Sequence changes in a minibinder against an Hpt domain-containing protein

The target is an Hpt domain-containing protein from Halomonas alkaliantarctica.

Target sequence: MNTPTLSAFTMTELLDTSTLAAMRETLGEEMCRELIERFLERLNARHRRMSQSLARKDRCDLAEAAHAMKGAASTMGCIGLAGIATVLERQAHSASLETLYSHIEELTLLSEQTQRMLVQQGYICSLHA

Starting binder sequence: SVPERMARRMARAMDRFAPEASPEDRRAVDRIRALLDDPDASIEEIAREAGRFKSPRFHFIRPIVVVEL

All structures and binding outcomes given here are computed predictions, not measurements.

(1) The first mutant changes binder arginine 9 to methionine, proline 63 to glutamate and glutamate 68 to glutamine. The modelled interaction is weaker than for the starting design, which remains the reference, the best design so far. Arg9, in helix 1, and Glu68, in helix 4, give up salt bridges to target Glu34 and Arg38, respectively. Glu63 brings a charge against target Ala72, Thr75 and Met76, and the binder shifts. Any of these effects could contribute.

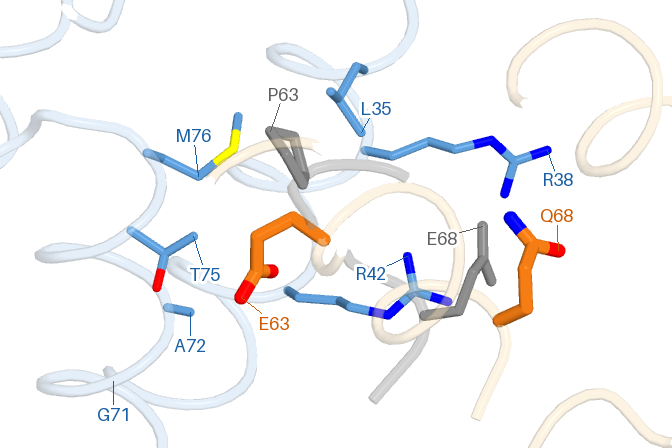
Proline 63 to glutamate and glutamate 68 to glutamine, with old side chains gray, new ones orange and target residues, including Arg38, Thr75 and Met76, blue. These views use one predicted model apiece and draw its polar contacts as dashes; the text counts only contacts that most of the models share.

(2) Changing binder arginine 16 to asparagine and leucine 69 to tryptophan makes the modelled interaction much weaker. In the reference, Arg16 hydrogen-bonds to the backbone of target Thr26 and rests on target Leu27, while the backbone of the terminal Leu69 bonds to target Arg42. Asparagine may be too short or tryptophan too bulky, but the mutant cannot be placed reliably.

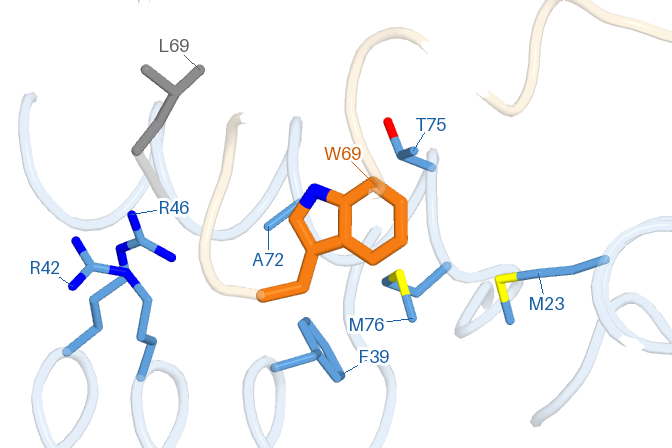
Leucine 69 to tryptophan, overlaid on the reference pose, with target Phe39, Arg42 and Arg46.

(3) Binder isoleucine 64 changes to methionine, and the modelled interaction gets stronger. This helix 4 residue keeps its contacts with target Leu27 and Met31 and now also reaches Leu35, suggesting that a longer, flexible side chain fits this hydrophobic patch better. Binder Arg12 takes over from Arg9 the salt bridge to target Glu34, Arg5 pairs with target Glu41, and Pro63 leaves target Met23 and Met76. This mutant becomes the reference.

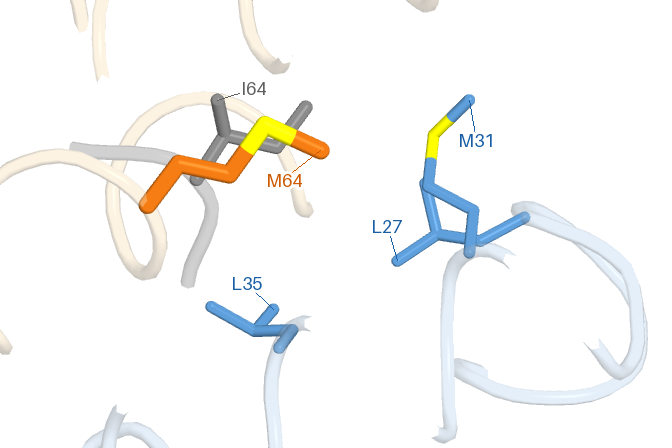
Isoleucine 64 to methionine, with target Leu27, Met31 and Leu35.

(4) With binder phenylalanine 17 changed to leucine, aspartate 37 to alanine and arginine 57 to aspartate, the modelled interaction weakens greatly. Phe17 lies against target Thr26 and Leu27, whereas the smaller leucine only grazes Thr26. Before and after, binder position 37 has no stable target contact and position 57 hardly any. The lost aromatic packing is the most visible cost, although its effect is not isolated.

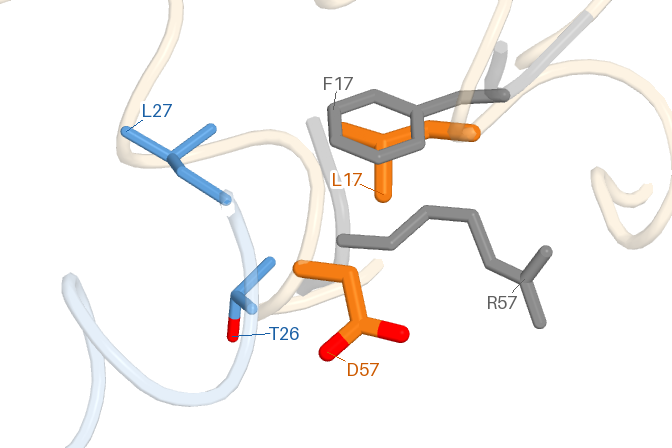
Phenylalanine 17 to leucine and arginine 57 to aspartate, with target Thr26 and Leu27.

(5) This mutant changes binder alanine 13 to methionine, methionine 64 to phenylalanine and leucine 69 to valine. The modelled interaction is much weaker. Phe64 meets the same target residues as Met64, but position 13 moves from target Met31 to Leu27, and binder Arg12 loses target Met31 and Glu34. The larger side chains may disturb the seating of helix 1. New backbone hydrogen bonds from Val69 to target Arg42 and Arg46 apparently do not compensate.

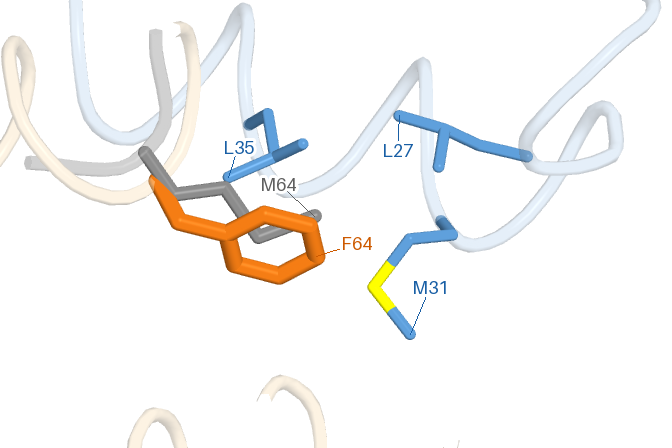
Methionine 64 to phenylalanine, with target Leu27, Met31 and Leu35.

(6) Binder arginine 16 to tryptophan, phenylalanine 17 to tyrosine and valine 67 to phenylalanine together weaken the modelled interaction sharply. No dependable arrangement of the complex emerges. Tryptophan probably cannot reproduce the hydrogen bonds from Arg16 to the target backbone, and phenylalanine may crowd the site that Val67 fills against target Leu35, Phe39 and Met76.

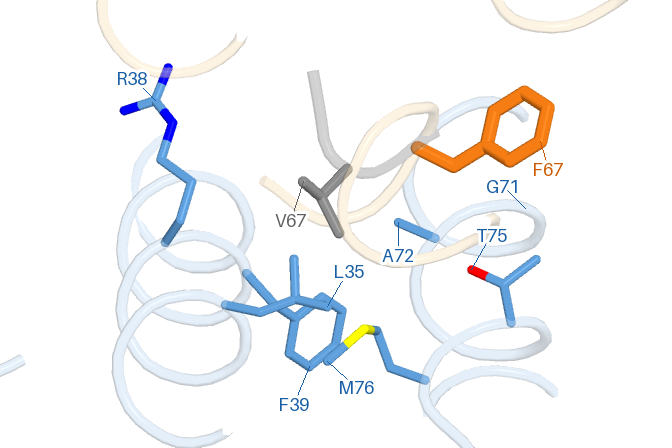
Valine 67 to phenylalanine, overlaid on the reference pose, with target Leu35, Phe39 and Met76.

(7) Changing binder arginine 9 to glutamate and methionine 64 to valine gives a much weaker modelled interaction. The binder's position becomes uncertain, so any explanation rests on the reference, where both original residues touch target Leu35. Glu9 would put a negative charge near target Glu34, and the short, branched Val64 probably lacks the reach of methionine.

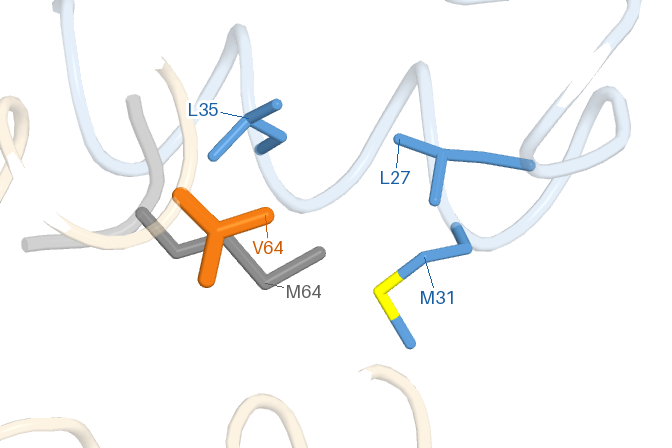
Methionine 64 to valine, with target Leu27, Met31 and Leu35.

(8) Binder phenylalanine 60 changes to arginine, methionine 64 to arginine and leucine 69 to isoleucine. The modelled interaction becomes far weaker, with no reliable docking. In the reference, Phe60 covers target Ala22, Met23, Thr26 and Leu27, and Met64 continues that cover to target Leu35, while Leu69 is marginal. Burying two positive charges against this largely nonpolar surface is probably costly.

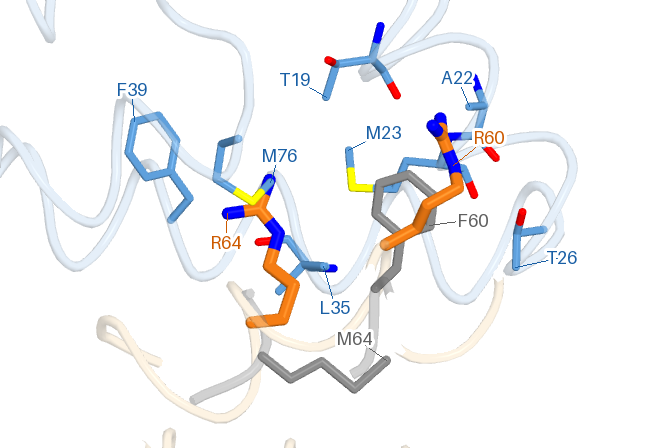
Phenylalanine 60 and methionine 64 to arginine, overlaid on the reference pose, with target Ala22, Met23, Thr26 and Leu35.

(9) With binder arginine 12 changed to leucine and glutamate 68 to tyrosine, the modelled interaction is much weaker. Arg12 and Glu68 form salt bridges with target Glu34 and Arg38, respectively, and neither replacement carries a charge. Losing a charge pair from each contacting helix may explain why the mutant has no well-defined placement.

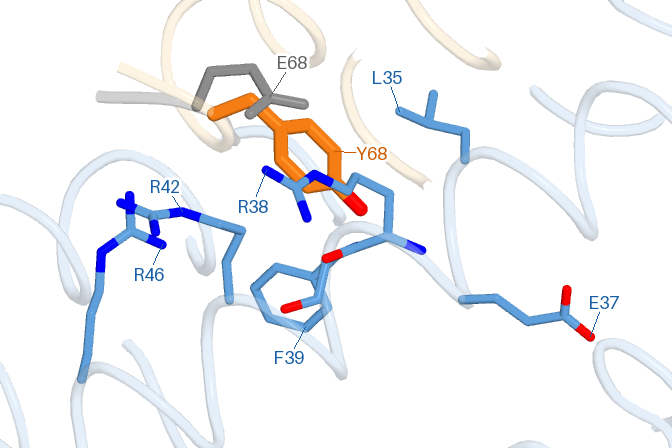
Glutamate 68 to tyrosine, overlaid on the reference pose, with target Glu37, Arg38 and Arg42.

(10) Binder arginine 57 to aspartate and leucine 69 to glutamine make the modelled interaction far weaker. Position 57 still only brushes target Thr26, and the Gln69 backbone gains hydrogen bonds to target Arg42 and Arg46. Farther away, binder Arg5 and Arg12 lose their salt bridges. Contacts at the changed positions do not explain the result.

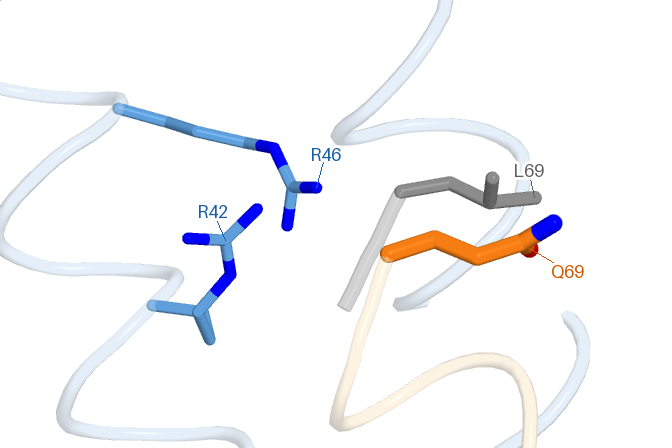
Leucine 69 to glutamine, with target Arg42 and Arg46.

(11) This mutant changes binder arginine 9 to leucine, phenylalanine 17 to leucine and arginine 57 to aspartate. The modelled interaction gets stronger. Where Arg9 touches only target Leu35, Leu9 sits against Met31, Glu34 and Leu35; binder Leu17 and Asp57 scarcely reach target Thr26. Mutant 4 shares those two changes, which points to hydrophobic packing by Leu9 as the likely gain, although that mutant also differs at position 37. All three changes enter the reference.

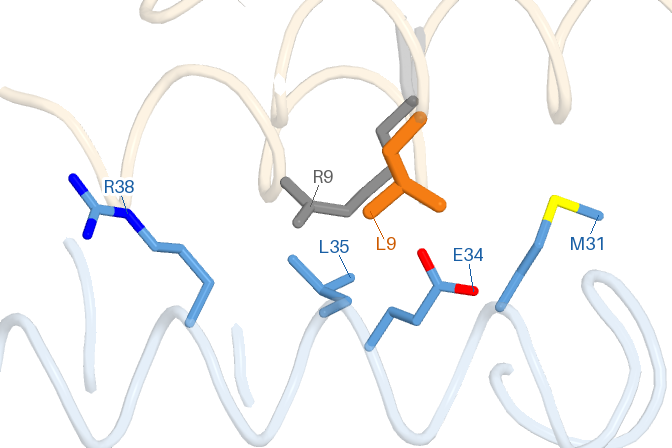
Arginine 9 to leucine, with target Met31, Glu34, Leu35 and Arg38.

(12) Changing binder leucine 9 to phenylalanine, leucine 17 to tyrosine and glutamate 68 to arginine weakens the modelled interaction greatly. The predicted complex is too uncertain to assign contacts. Arg68 would turn the salt bridge with target Arg38 into a repulsion, and a rigid ring at position 9 may fit less well against target Met31 and Leu35.

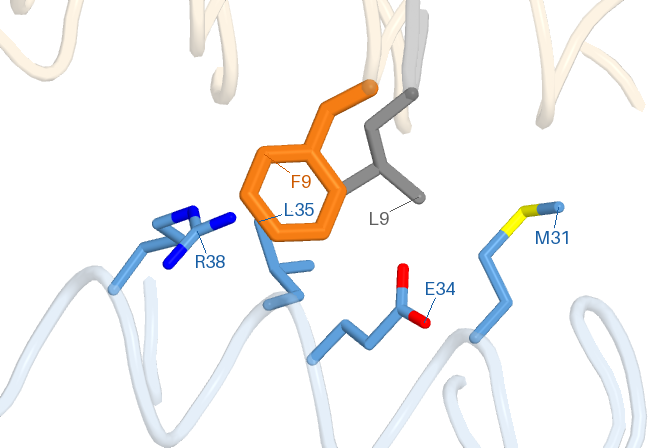
Leucine 9 to phenylalanine, with target Met31, Glu34, Leu35 and Arg38.

(13) Binder methionine 6 changes to alanine, arginine 16 to phenylalanine and arginine 62 to asparagine. The result is a much weaker modelled interaction, without a trustworthy binding geometry. Alanine would probably lose the contact of Met6 with target Arg38, and the Phe16 side chain cannot hydrogen-bond to the backbone of target Thr26. Arg62 only skims target Thr75, so it has less direct contact to lose.

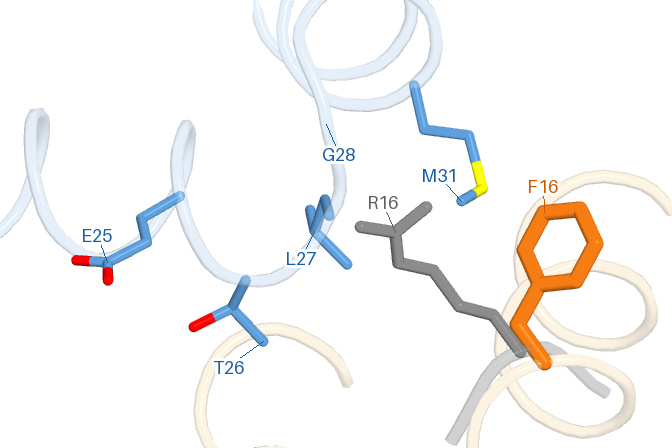
Arginine 16 to phenylalanine, overlaid on the reference pose, with target Thr26, Leu27 and Met31.

(14) With binder methionine 6 changed to tyrosine, methionine 64 to isoleucine and glutamate 68 to methionine, the modelled interaction becomes far weaker. The mutant cannot be positioned with confidence. Ile64 undoes the favorable change of mutant 3, Met68 cannot form a salt bridge to target Arg38, and Tyr6 would add bulk beside that same arginine. These costs may add up.

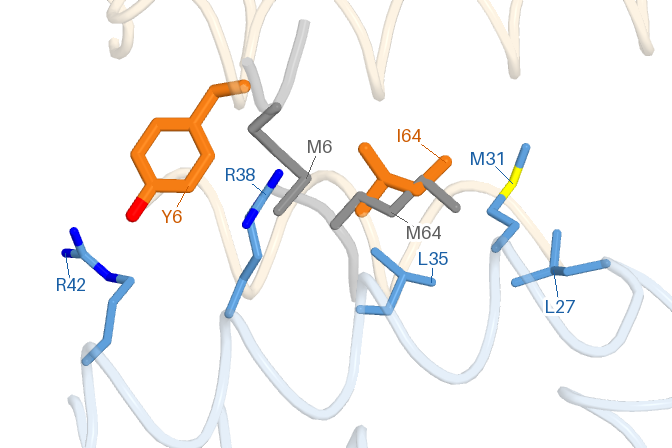
Methionine 6 to tyrosine and methionine 64 to isoleucine, with target Leu27, Leu35 and Arg38.

(15) Binder phenylalanine 60 to methionine and valine 67 to tryptophan give a much weaker modelled interaction. Trp67 reaches new target residues, including Leu43, Met69 and Ala72, but abandons Leu35 and Met76. Met60 keeps target Leu27 and gains Thr75 while losing Ala22, Met23 and Thr26. The wider reach of tryptophan apparently does not make up for the original hydrophobic fit of these two positions.

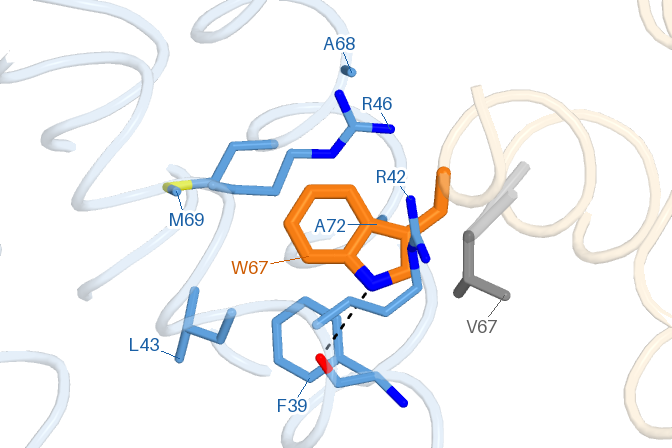
Valine 67 to tryptophan, with target Phe39, Leu43, Met69 and Ala72.

(16) Changing binder arginine 16 to lysine and isoleucine 32 to valine strengthens the modelled interaction. Lys16 retains the positive charge and the packing against target Leu27 and Met31, but loses the hydrogen bond to target Thr26. Position 32, in helix 2, has no lasting target contact in either form. The contacts do not account for the gain. Both changes pass into the reference.

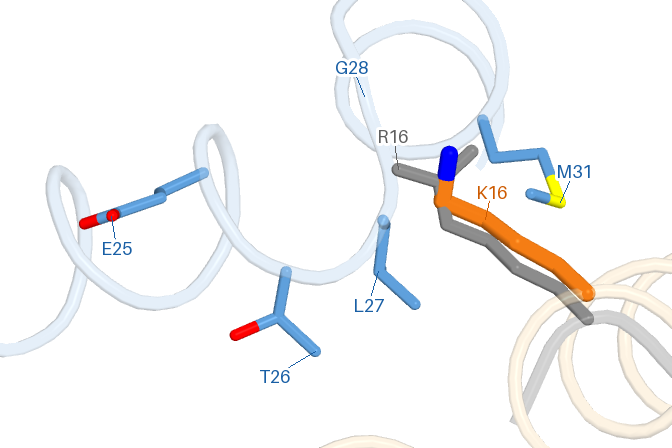
Arginine 16 to lysine, with target Thr26, Leu27 and Met31.

(17) Binder lysine 16 changes to arginine, serine 42 to threonine and proline 63 to alanine, and the modelled interaction gets stronger. Arg16 recovers the hydrogen bond to the backbone of target Thr26, while the binder's loop residue 42 still makes no consistent contact. Ala63 touches target Thr75 as proline does, and nearby His59 now bonds to that residue's backbone while Val66 meets target Gly71. Alanine may allow a more regular helix 4, although no change is isolated. All three are kept.

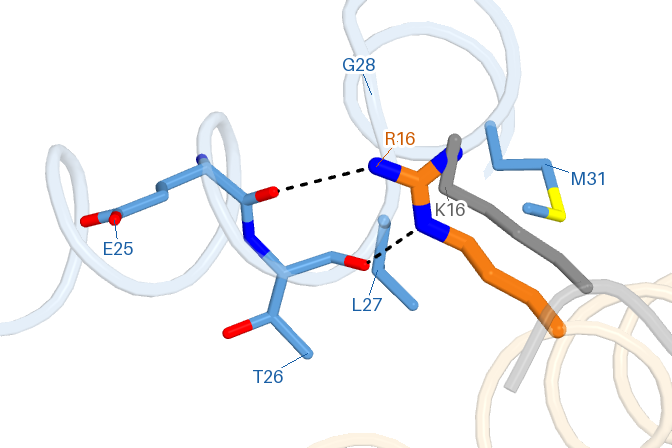
Lysine 16 to arginine, with target Thr26, Leu27 and Met31.

Mutant 17 is the best design overall, with a much stronger modelled interaction than the starting binder. It differs from that binder in carrying Leu9, Leu17, Val32, Thr42, Asp57, Ala63 and Met64.

Final binder sequence: SVPERMARLMARAMDRLAPEASPEDRRAVDRVRALLDDPDATIEEIAREAGRFKSPDFHFIRAMVVVEL

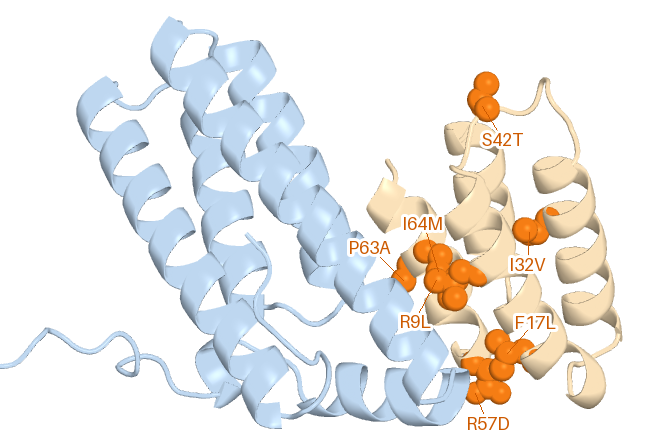
The final complex, with the target pale blue, the binder pale orange and side chains that differ from the start as orange spheres.

The predictions favor a binder that covers target Met23, Leu27, Met31, Leu35, Phe39 and Met76 with well-fitted nonpolar side chains: leucine at position 9 of helix 1, and phenylalanine at 60, methionine at 64 and valine at 67 of helix 4, with alanine at 63 beside target Thr75. Only Met64 is supported by a single change. Around this core, they favor Glu68 opposite target Arg38, Arg12 opposite target Glu34, and a long, positively charged residue at 16 near target Thr26 and Leu27. They disfavor combinations that put charge at binder positions 60 and 64, replace Glu68, or introduce aromatic rings at 9, 16, 64 or 67.